The target was the DUF1659 domain-containing protein from Eubacteriales.

Target sequence: MAVMSTAKDSIMVVTLQVGLSQLGAPVLRQRSHANVVVAAPDQDVFDVANALYALQQYPVTEVRRDNRFELVNIA

Starting antibody Fv, numbered sequentially along each chain: VH: QVQLVQSGAEVKKPGASVKVSCKASGYTFLAHHIEWVRQAPRQGLEWMGEIAPNIGATRLNQKFKDRVTMTRDTSTSTVYMELSSLRSEDTAVYYCAREDLLDYFEYWGQGTLVTVSS VL: DIVMTQTPLSLSVTPGQPASISCRSSQSLVDDYGSNSLTWYLHKPGQPPQLLIYEASNRYSGVPDRFSGSGSGTDFTLKISRVEAEDVGVYYCMQNDADSATFGGGTKVEIK

Backbone model:
């Protein structure tokens, strides 16, 4: 019994700190970017995420990659 | 004061291309994404895509992916939207808009009427 | 793509009376931090669209307090507590996700 994983898509999710609450807690926002090349290395994804927001006033606090796979039984 | 000033109205024949410019001023050009939205006569607003001017990356509406090209010139703080293989249903007012805070379009250009007629 | 459905298609309102516009999305618009990326615009004749409400309920700077937004997830509402002549135009909701931004079909508001 063998299962093969086939990558279907990849989404890059960037978290930015856009301010502080009155109690001093970070206020966070997310931006999602679809159509990340499935074969792209994680380093390239990280570098693009940071480049997209590099000149904006809000610091990037997290870069996340969400990957979706199809699992198929290969006989 | 933030301003987005678009190029003037265009009349084109079917099959031609049109390139609309949007010159930005009053803010840090590289720090905001620019969106393109159109409205055909008696129709609603339709998003066409966006460009990140700092690196030139784009996000395009799949409806237009094969016909639209978005570019920028950082030395003149200008973005461009080019639509090829024009059809009569491409007759519309085309707007550029500046994105802010990740998801809303705060400042808009004055609009550019593109008329496609035989 | 996320489909945005607005109702009604048009409203004819007596001056000074309330108006209510509904927007429904085909998918939830809430993010991991509880924010709803739902925006309202007013498109007046002869002008570019103008921003009214962002993140479902936040009034943009300079927007009169007679405009209010509410809702979460898939169901959103824009209310005008007392419609004035300058409120005439077409109202659009918009979402902006990873793939695309999409607008609702618009709701035309007129004075009768």
């Amino acid at each position: 019994m063998a299962v093969m994983s086939t990558a279907k898509d990849s989404i890059m999710v960037v978290t930015l700190q856009v301010g502080l609450s009155q109690l001093g807690a970070p206020v966070l926002r997310q931006r999602s970017h679809a159509n990340v090349v499935v074969a792209a290395p994680d380093q390239d994804v990280f570098d693009v995420a940071n480049a997209l927001y590099a000149l904006q006033q809000y610091p990037v606090t997290e870069v996340r990659r969400d990957n979706r796979f199809e699992l198929v039984n290969i006989a | 004061q933030v301003q987005l000033v678009q190029s003037g109205a265009e009349v084109k024949k079917p099959g031609a291309s049109v390139k609309v410019s949007c010159k930005a001023s009053g803010y840090t050009f590289l720090a905001h994404h620019i969106e393109w939205v159109r409205q055909a006569p008696r129709q609603g607003l339709e998003w066409m895509g966006e460009i990140a001017p700092n690196i030139g990356a784009t996000r395009l509406n799949q409806k237009f992916k094969d016909r639209v090209t978005m570019t920028r010139d950082t030395s003149t703080s200008t973005v461009y939207m080019e639509l090829s293989s024009l059809r009569s249903e491409d007759t519309a007012v085309y707007y550029c808009a500046r994105e802010d805070l990740l998801d809303y379009f705060e400042y808009w250009g004055q609009g550019t009427l593109v008329t496609v007629s035989s | 793509d996320i489909v945005m459905t607005q109702t009604p298609l048009s409203l004819s309102v007596t001056p000074g009376q309330p108006a209510s516009i509904s927007c429904r999305s085909s998918q939830s618009l809430v993010d991991d931090y509880g924010s709803n990326s739902l925006t309202w615009y007013l498109h007046k004749p002869g002008q570019p669209p103008q921003l009214l409400i962002y993140e479902a309920s936040n009034r943009y700077s300079g927007v009169p307090d007679r405009f209010s937004g509410s809702g979460s997830g898939t169901d959103f509402t824009l209310k005008i507590s007392r419609v004035e002549a300058e409120d005439v135009g077409v109202y659009y909701c918009m979402q902006n996700d990873a793939d695309s931004a999409t607008f609702g079909g618009g709701t035309k508001v007129e004075i009768k």

All structures and binding effects described here were predicted by computation, and none was measured in an experiment.

## Variant 1: heavy-chain L101D

The heavy-chain substitution L101D, in CDR-H3, left predicted binding unchanged from the starting design, which remained the parent. Leucine had rested against target Y58. Aspartate kept that contact, reached target Q56, and hydrogen-bonded to the backbone of target Q57 and Y58, while its own backbone bonded to target R31. The cost of partly burying a charge may have cancelled these gains.

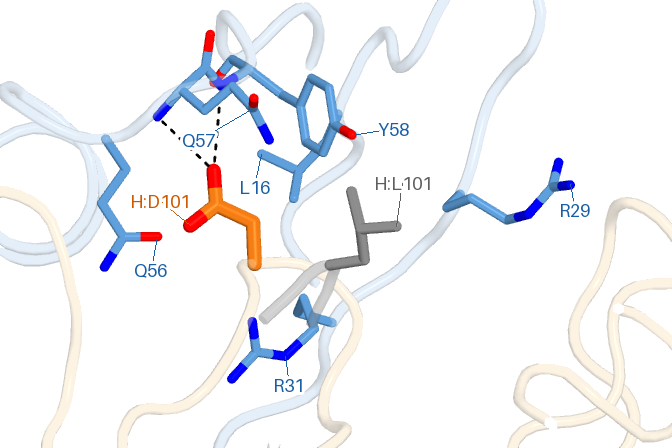
Heavy-chain L101D is shown with the old side chain in gray, the new one in orange, and target residues including R31, Q56, Q57 and Y58 in blue. Only one of the repeated predictions is pictured each time, with dashes for its possible hydrogen bonds; a bond that most other predictions lack is treated as absent in the text.

## Variant 2: heavy-chain L101V

Heavy-chain L101V also made no appreciable difference to predicted binding and was not kept. Valine touched target L16 and Y53 as well as Y58, but the backbone of heavy-chain A31 lost its hydrogen bond to target Q56. Wider nonpolar contact alone apparently offered no net advantage.

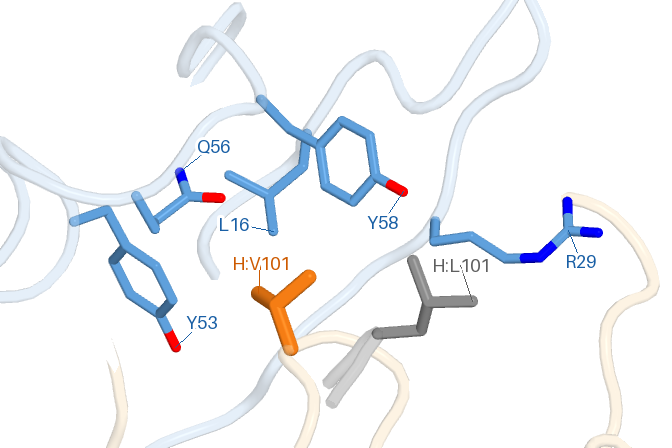
Heavy-chain L101V is shown with target L16, Y53, Q56 and Y58.

## Variant 3: light-chain Y33P

Light-chain Y33P, in CDR-L1, was predicted to weaken binding, and the parent was retained. The tyrosine had lain against the target strand residues T15, L28 and Q30. The variant could not be placed reliably on the target, so its contacts were unknown. Loss of the broad aromatic ring and proline's restriction of the backbone were both possible causes.

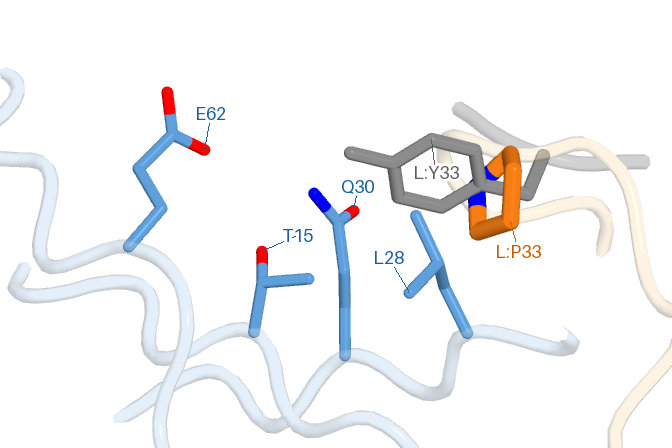
Light-chain Y33P is shown with target T15, L28, Q30 and E62.

## Variant 4: heavy-chain A57M

Heavy-chain A57M, in CDR-H2, was predicted to strengthen binding, and this variant became the parent. Alanine had only grazed L52 on a target helix, whereas methionine packed against it. The longer, flexible side chain probably filled a gap and covered hydrophobic surface beyond the reach of a methyl group.

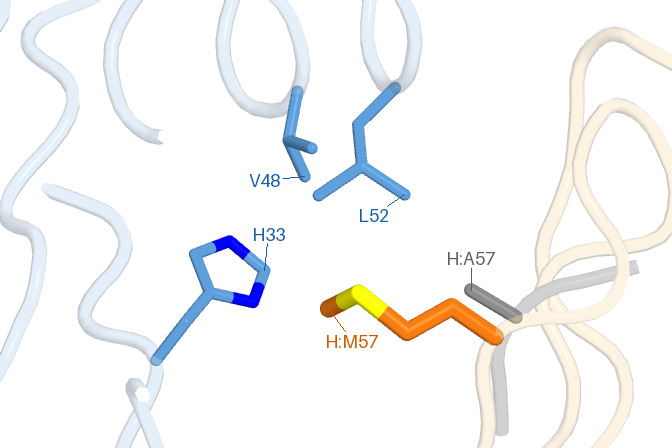
Heavy-chain A57M is shown with target H33, V48 and L52.

## Variant 5: light-chain Y33W

With light-chain Y33W, predicted binding was weaker than that of the new parent, so tyrosine stayed. No dependable model of the complex emerged to show what replaced its packing on target T15, L28 and Q30. The larger indole may have fitted poorly, which suggested that aromatic character alone was insufficient.

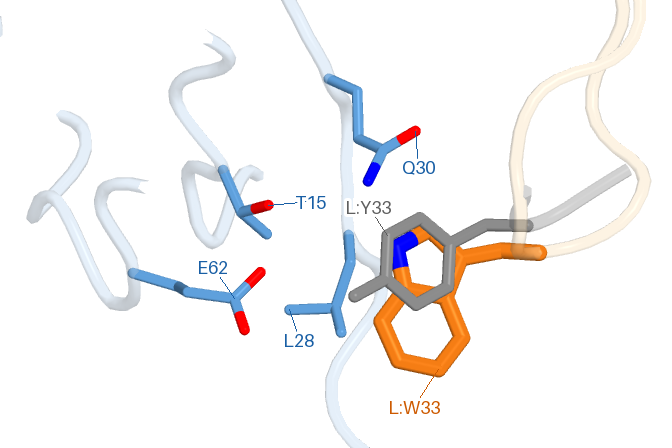
Light-chain Y33W is shown with target T15, L28, Q30 and E62.

## Variant 6: light-chain Y33P

Light-chain Y33P, this time in the parent carrying heavy-chain M57, left predicted binding unchanged and was not kept. Proline gave up the tyrosine's contacts, and the antibody shifted on the target. Heavy-chain H33 met target Y53 and Q56, and heavy-chain M57 reached target M12. Meanwhile, heavy-chain L101 left target Y53 and Q56, and heavy-chain D103 lost its salt bridge to target R31. The rearrangement may have compensated for the missing ring in this background.

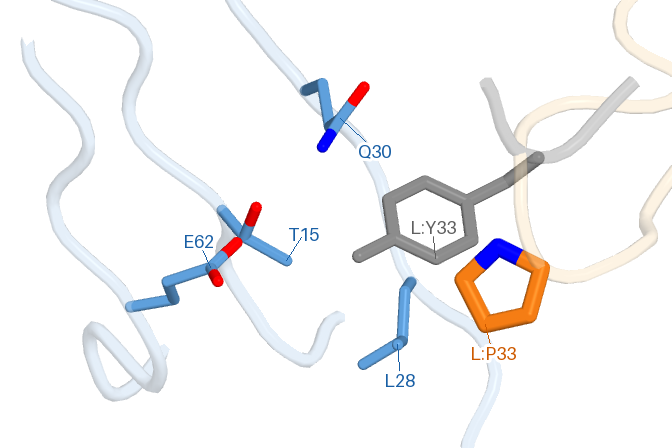
Light-chain Y33P is shown beside target T15, L28, Q30 and E62.

## Variant 7: heavy-chain L101Q

Predicted binding was improved by heavy-chain L101Q, which was carried forward. In the current parent, leucine packed against target L16, Y53, Q56 and Y58, and its backbone bonded to target R31. Glutamine preserved all of this and added hydrogen bonds to the backbone of target Q57 and Y58. It appeared to unite the packing seen with valine and the polar bonding seen with aspartate, without burying a charge.

Nearby, heavy-chain H33 gained hydrogen bonds to target Q56 and the target L52 backbone, and heavy-chain M57 reached target V48. The salt bridge from heavy-chain E99 to target R31 was lost.

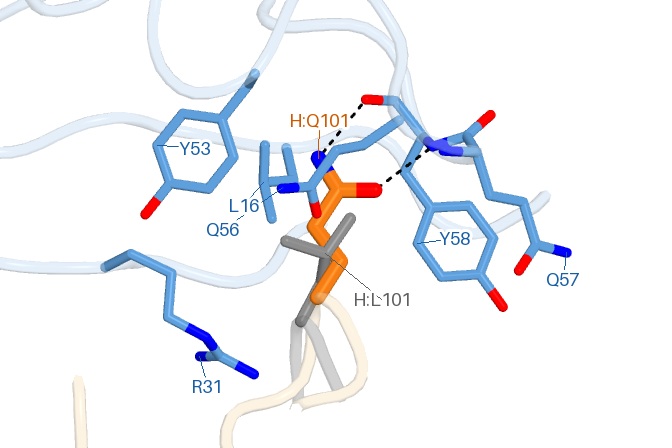
Heavy-chain L101Q is shown with target L16, R31, Y53, Q56, Q57 and Y58.

## Variant 8: light-chain D32P

Light-chain D32P, in CDR-L1, reduced predicted binding and was discarded. Aspartate had packed against target Q30, hydrogen-bonded to it through both backbone and side chain, and formed a salt bridge with target R64. Proline, which has neither a backbone NH nor a charge, kept only the packing. The missing polar interactions probably explained the decline.

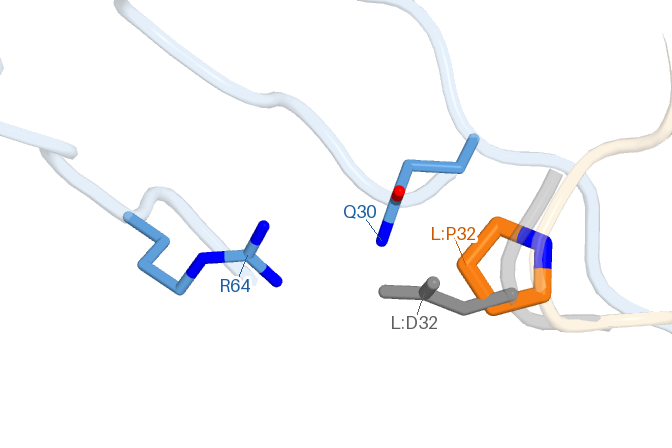
Light-chain D32P is shown with target Q30 and R64.

## Variant 9: light-chain D32R

The light-chain D32R variant was inferior by the score and did not replace the parent. Arginine still touched target Q30, but the hydrogen bonds disappeared and a positive charge now stood near target R64. Attraction had presumably become repulsion, and a new contact between light-chain D99 and target A34 did not make up for it.

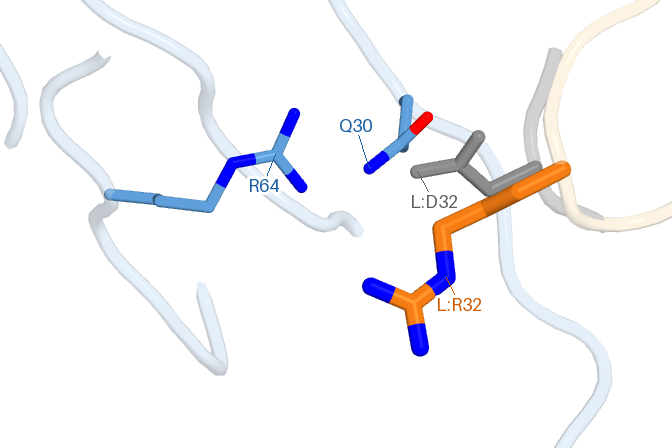
Light-chain D32R is shown with target Q30 and R64.

## Variant 10: heavy-chain L102V and D103G

Together, heavy-chain L102V and D103G in CDR-H3 gave stronger predicted binding, and both passed into the parent. Valine retained leucine's packing on target R29 and Y58 but lost its packing and backbone hydrogen bond with target R31. Glycine scarcely reached that arginine, with which aspartate had packed and formed a salt bridge.

Heavy-chain E99, however, regained its salt bridge to target R31, which also came near the like charge of heavy-chain R59. The smaller residues may have let the target arginine settle more favorably, but neither substitution was tested alone.

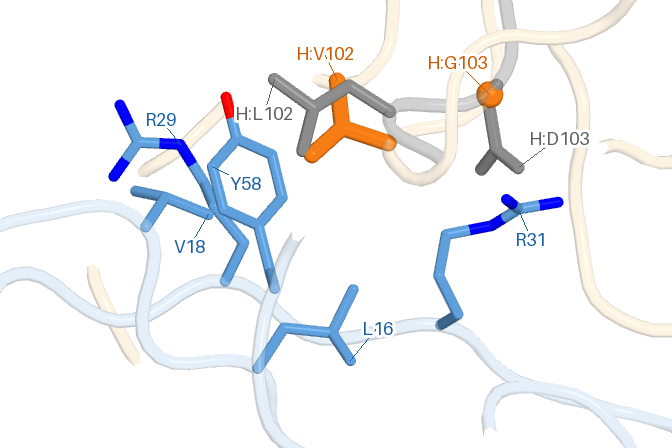
Heavy-chain L102V and D103G are shown with target L16, V18, R29, R31 and Y58.

## Variant 11: heavy-chain A31D

Predicted binding was unchanged by heavy-chain A31D in CDR-H1, and alanine was retained. Either residue packed against target L55, and the added carboxylate found no polar partner. Heavy-chain V102 lost contact with target R29 at no evident net cost.

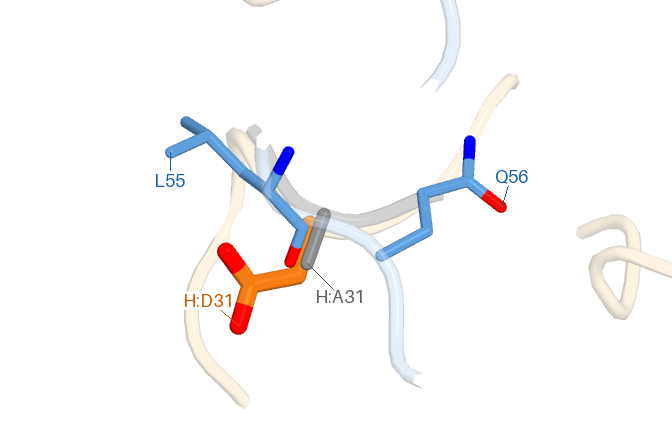
Heavy-chain A31D is shown with target L55 and Q56.

## Variant 12: light-chain D31L

Light-chain D31L, in CDR-L1, was predicted to weaken binding and was dropped. Leucine packed against target Q30 as aspartate had, but its nonpolar side chain could not hydrogen-bond to that residue's backbone. Light-chain S35 also lost its hydrogen bond to target R29, and heavy-chain I55 lost contact with target A51. This stretch of strand seemed to need a polar partner.

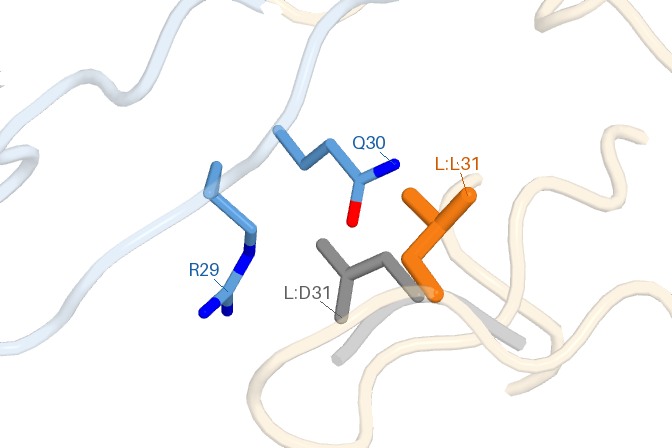
Light-chain D31L is shown with target R29 and Q30.

## Variant 13: heavy-chain Q101I

Heavy-chain Q101I reduced predicted binding, so glutamine stayed. Isoleucine packed against the same target residues and kept the backbone bond to target R31, but made no hydrogen bonds to the backbone of target Q57 and Y58. Heavy-chain H33 also lost its bonds to target L52 and Q56. This near reversal of variant 7 supported the inference that glutamine's advantage lay in its amide.

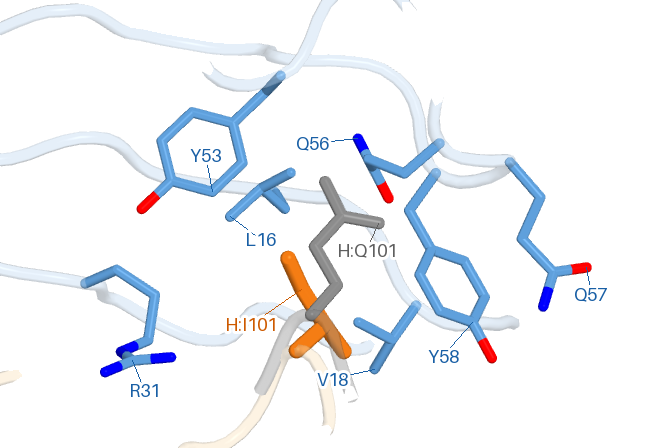
Heavy-chain Q101I is shown with target L16, R31, Y53, Q56, Q57 and Y58.

## Variant 14: light-chain S35R

Light-chain S35R, in CDR-L1, was level with the parent by the score and was not adopted. Arginine kept serine's packing against target R29 but not its hydrogen bond. A new bond from the backbone of light-chain N96 to target R31 may have balanced the loss.

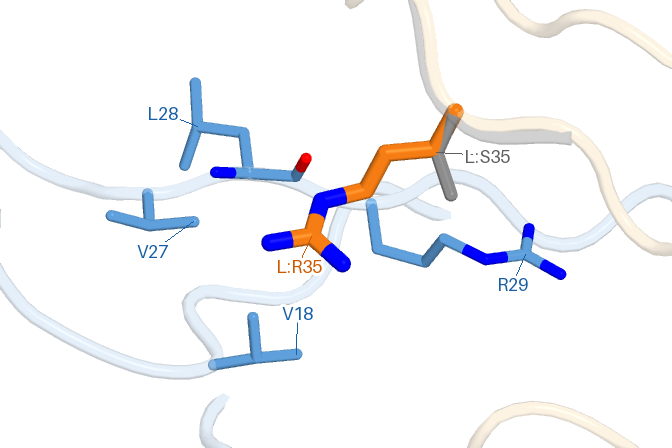
Light-chain S35R is shown with target V18, V27, L28 and R29.

## Variant 15: heavy-chain I55L and G103Q

Predicted binding was weaker when heavy-chain I55L in CDR-H2 was combined with heavy-chain G103Q in CDR-H3, and neither was kept. Leucine covered target A51 and L52 as isoleucine had, and glutamine packed against target R31, which glycine had only brushed. However, target L52 lost its backbone hydrogen bond with heavy-chain H33 and its contact with heavy-chain M57. A poorer fit at the helix was plausible, though it could not be assigned to either substitution.

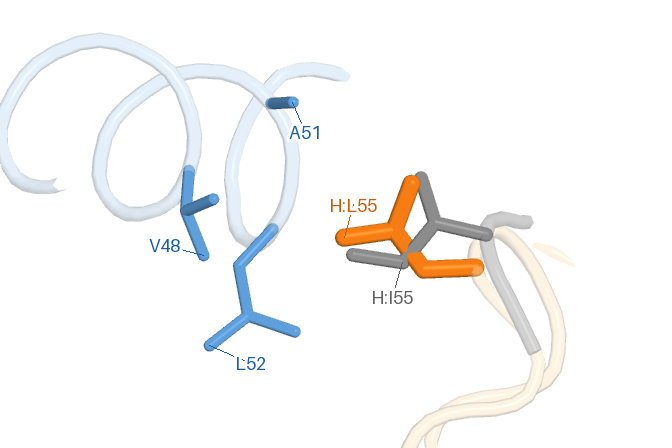
Heavy-chain I55L is shown with target V48, A51 and L52.

## Variant 16: light-chain T39Y

Light-chain T39Y, in CDR-L1, left predicted binding essentially unchanged, and the parent stood. Neither threonine nor tyrosine made a lasting contact with the target, so the larger ring apparently had nothing to engage. Elsewhere, heavy-chain V102 slipped away from target R29.

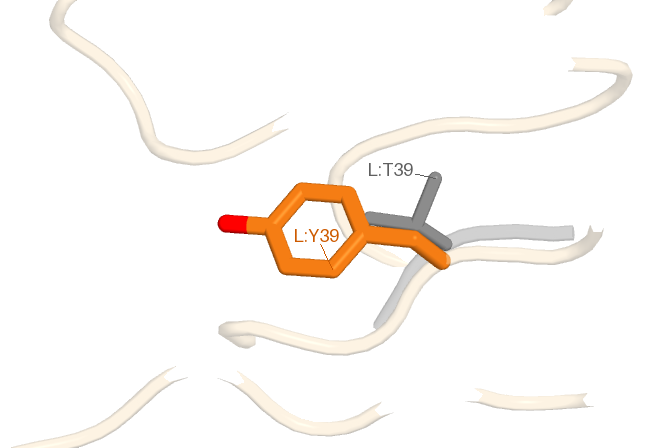
Light-chain T39Y is shown with no target residue near enough to be drawn.

## Variant 17: heavy-chain G103Y and light-chain D32N

The pairing of heavy-chain G103Y with light-chain D32N was predicted to weaken binding greatly and was discarded. Tyrosine packed against target R31 where glycine had hardly reached. Asparagine kept aspartate's packing and backbone bond with target Q30, but lost the side-chain hydrogen bond and the salt bridge to target R64. Heavy-chain H33 also lost its bond to the target L52 backbone. Both the lost charge and crowding in CDR-H3 may have contributed, and their effects could not be separated.

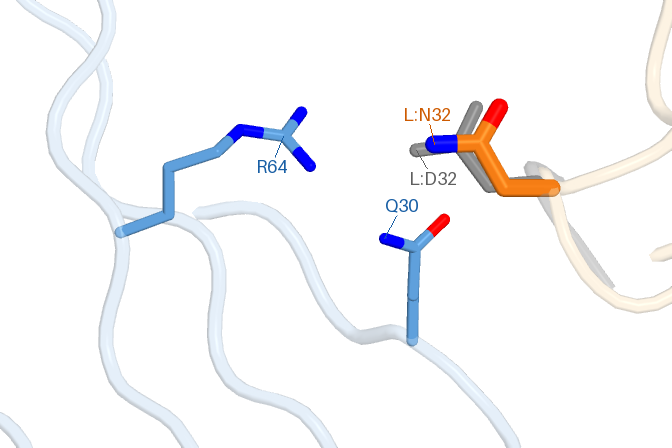
Light-chain D32N is shown with target Q30 and R64.

## Variant 18: heavy-chain H33F

With heavy-chain H33F in CDR-H1, predicted binding was unchanged, and histidine was retained. Phenylalanine gave up the hydrogen bonds to target Q56 and the target L52 backbone, but extended the packing from target Y53 to target H33 and L52. Heavy-chain N54 took over bonding to that backbone, while heavy-chain I55 and M57 lost contact with target A51 and V48, respectively. The gains and losses appeared to cancel.

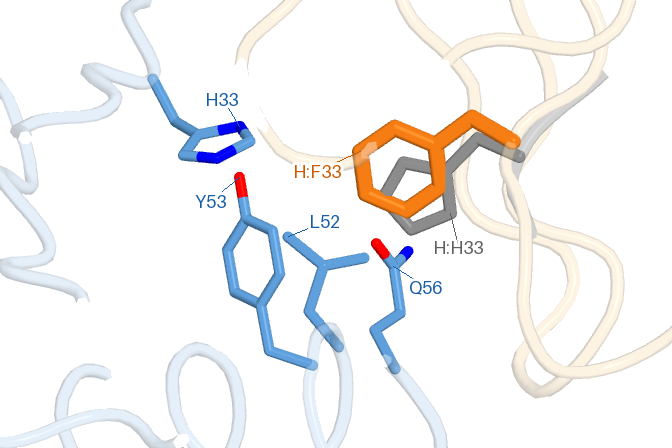
Heavy-chain H33F is shown with target H33, L52, Y53 and Q56.

## The final design

The best design was variant 10, which carried heavy-chain A57M, L101Q, L102V and D103G with an unaltered light chain. It was far superior to the starting design by the score, and its interface was predicted with moderate confidence.

Final sequence: VH: QVQLVQSGAEVKKPGASVKVSCKASGYTFLAHHIEWVRQAPRQGLEWMGEIAPNIGMTRLNQKFKDRVTMTRDTSTSTVYMELSSLRSEDTAVYYCAREDQVGYFEYWGQGTLVTVSS VL: DIVMTQTPLSLSVTPGQPASISCRSSQSLVDDYGSNSLTWYLHKPGQPPQLLIYEASNRYSGVPDRFSGSGSGTDFTLKISRVEAEDVGVYYCMQNDADSATFGGGTKVEIK

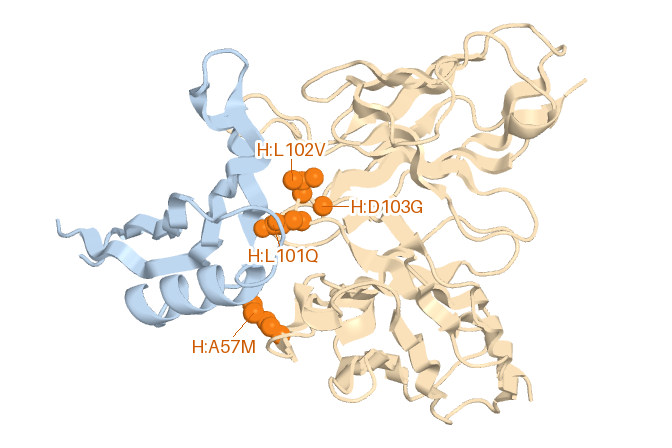
The final complex is shown with the target in pale blue, the antibody in pale orange, and the side chains that differ from the start as orange spheres.

## What the predictions favored

At the target helix, the predictions favored hydrophobic side chains long enough to reach V48, A51 and L52, as supplied by heavy-chain I55 and M57. At heavy-chain position 101 they favored glutamine, a neutral residue that could both pack among target L16, Y53 and Y58 and hydrogen-bond to the adjoining loop backbone. Heavy-chain position 33 accepted either histidine or phenylalanine. Near target R31, the small pair of heavy-chain V102 and G103 was preferred, with heavy-chain E99 providing the countercharge.

Along the target strands, the predictions favored aspartate at light-chain positions 31 and 32, both hydrogen-bonding to target Q30 and the latter pairing with target R64. Light-chain E55 similarly paired with target R29, although it was never varied. Tyrosine was the most dependable residue at light-chain position 33, where tryptophan was inferior and proline was at best neutral.

The changes to avoid were a purely nonpolar replacement for heavy-chain Q101 or light-chain D31, and removal or reversal of the charge on light-chain D32. Bulk at heavy-chain position 103 was also suspect, though it was tested only alongside other substitutions. Added contacts alone often brought no predicted benefit, and the favored interface combined close packing with satisfied backbone hydrogen bonds and acidic partners for the target's arginines.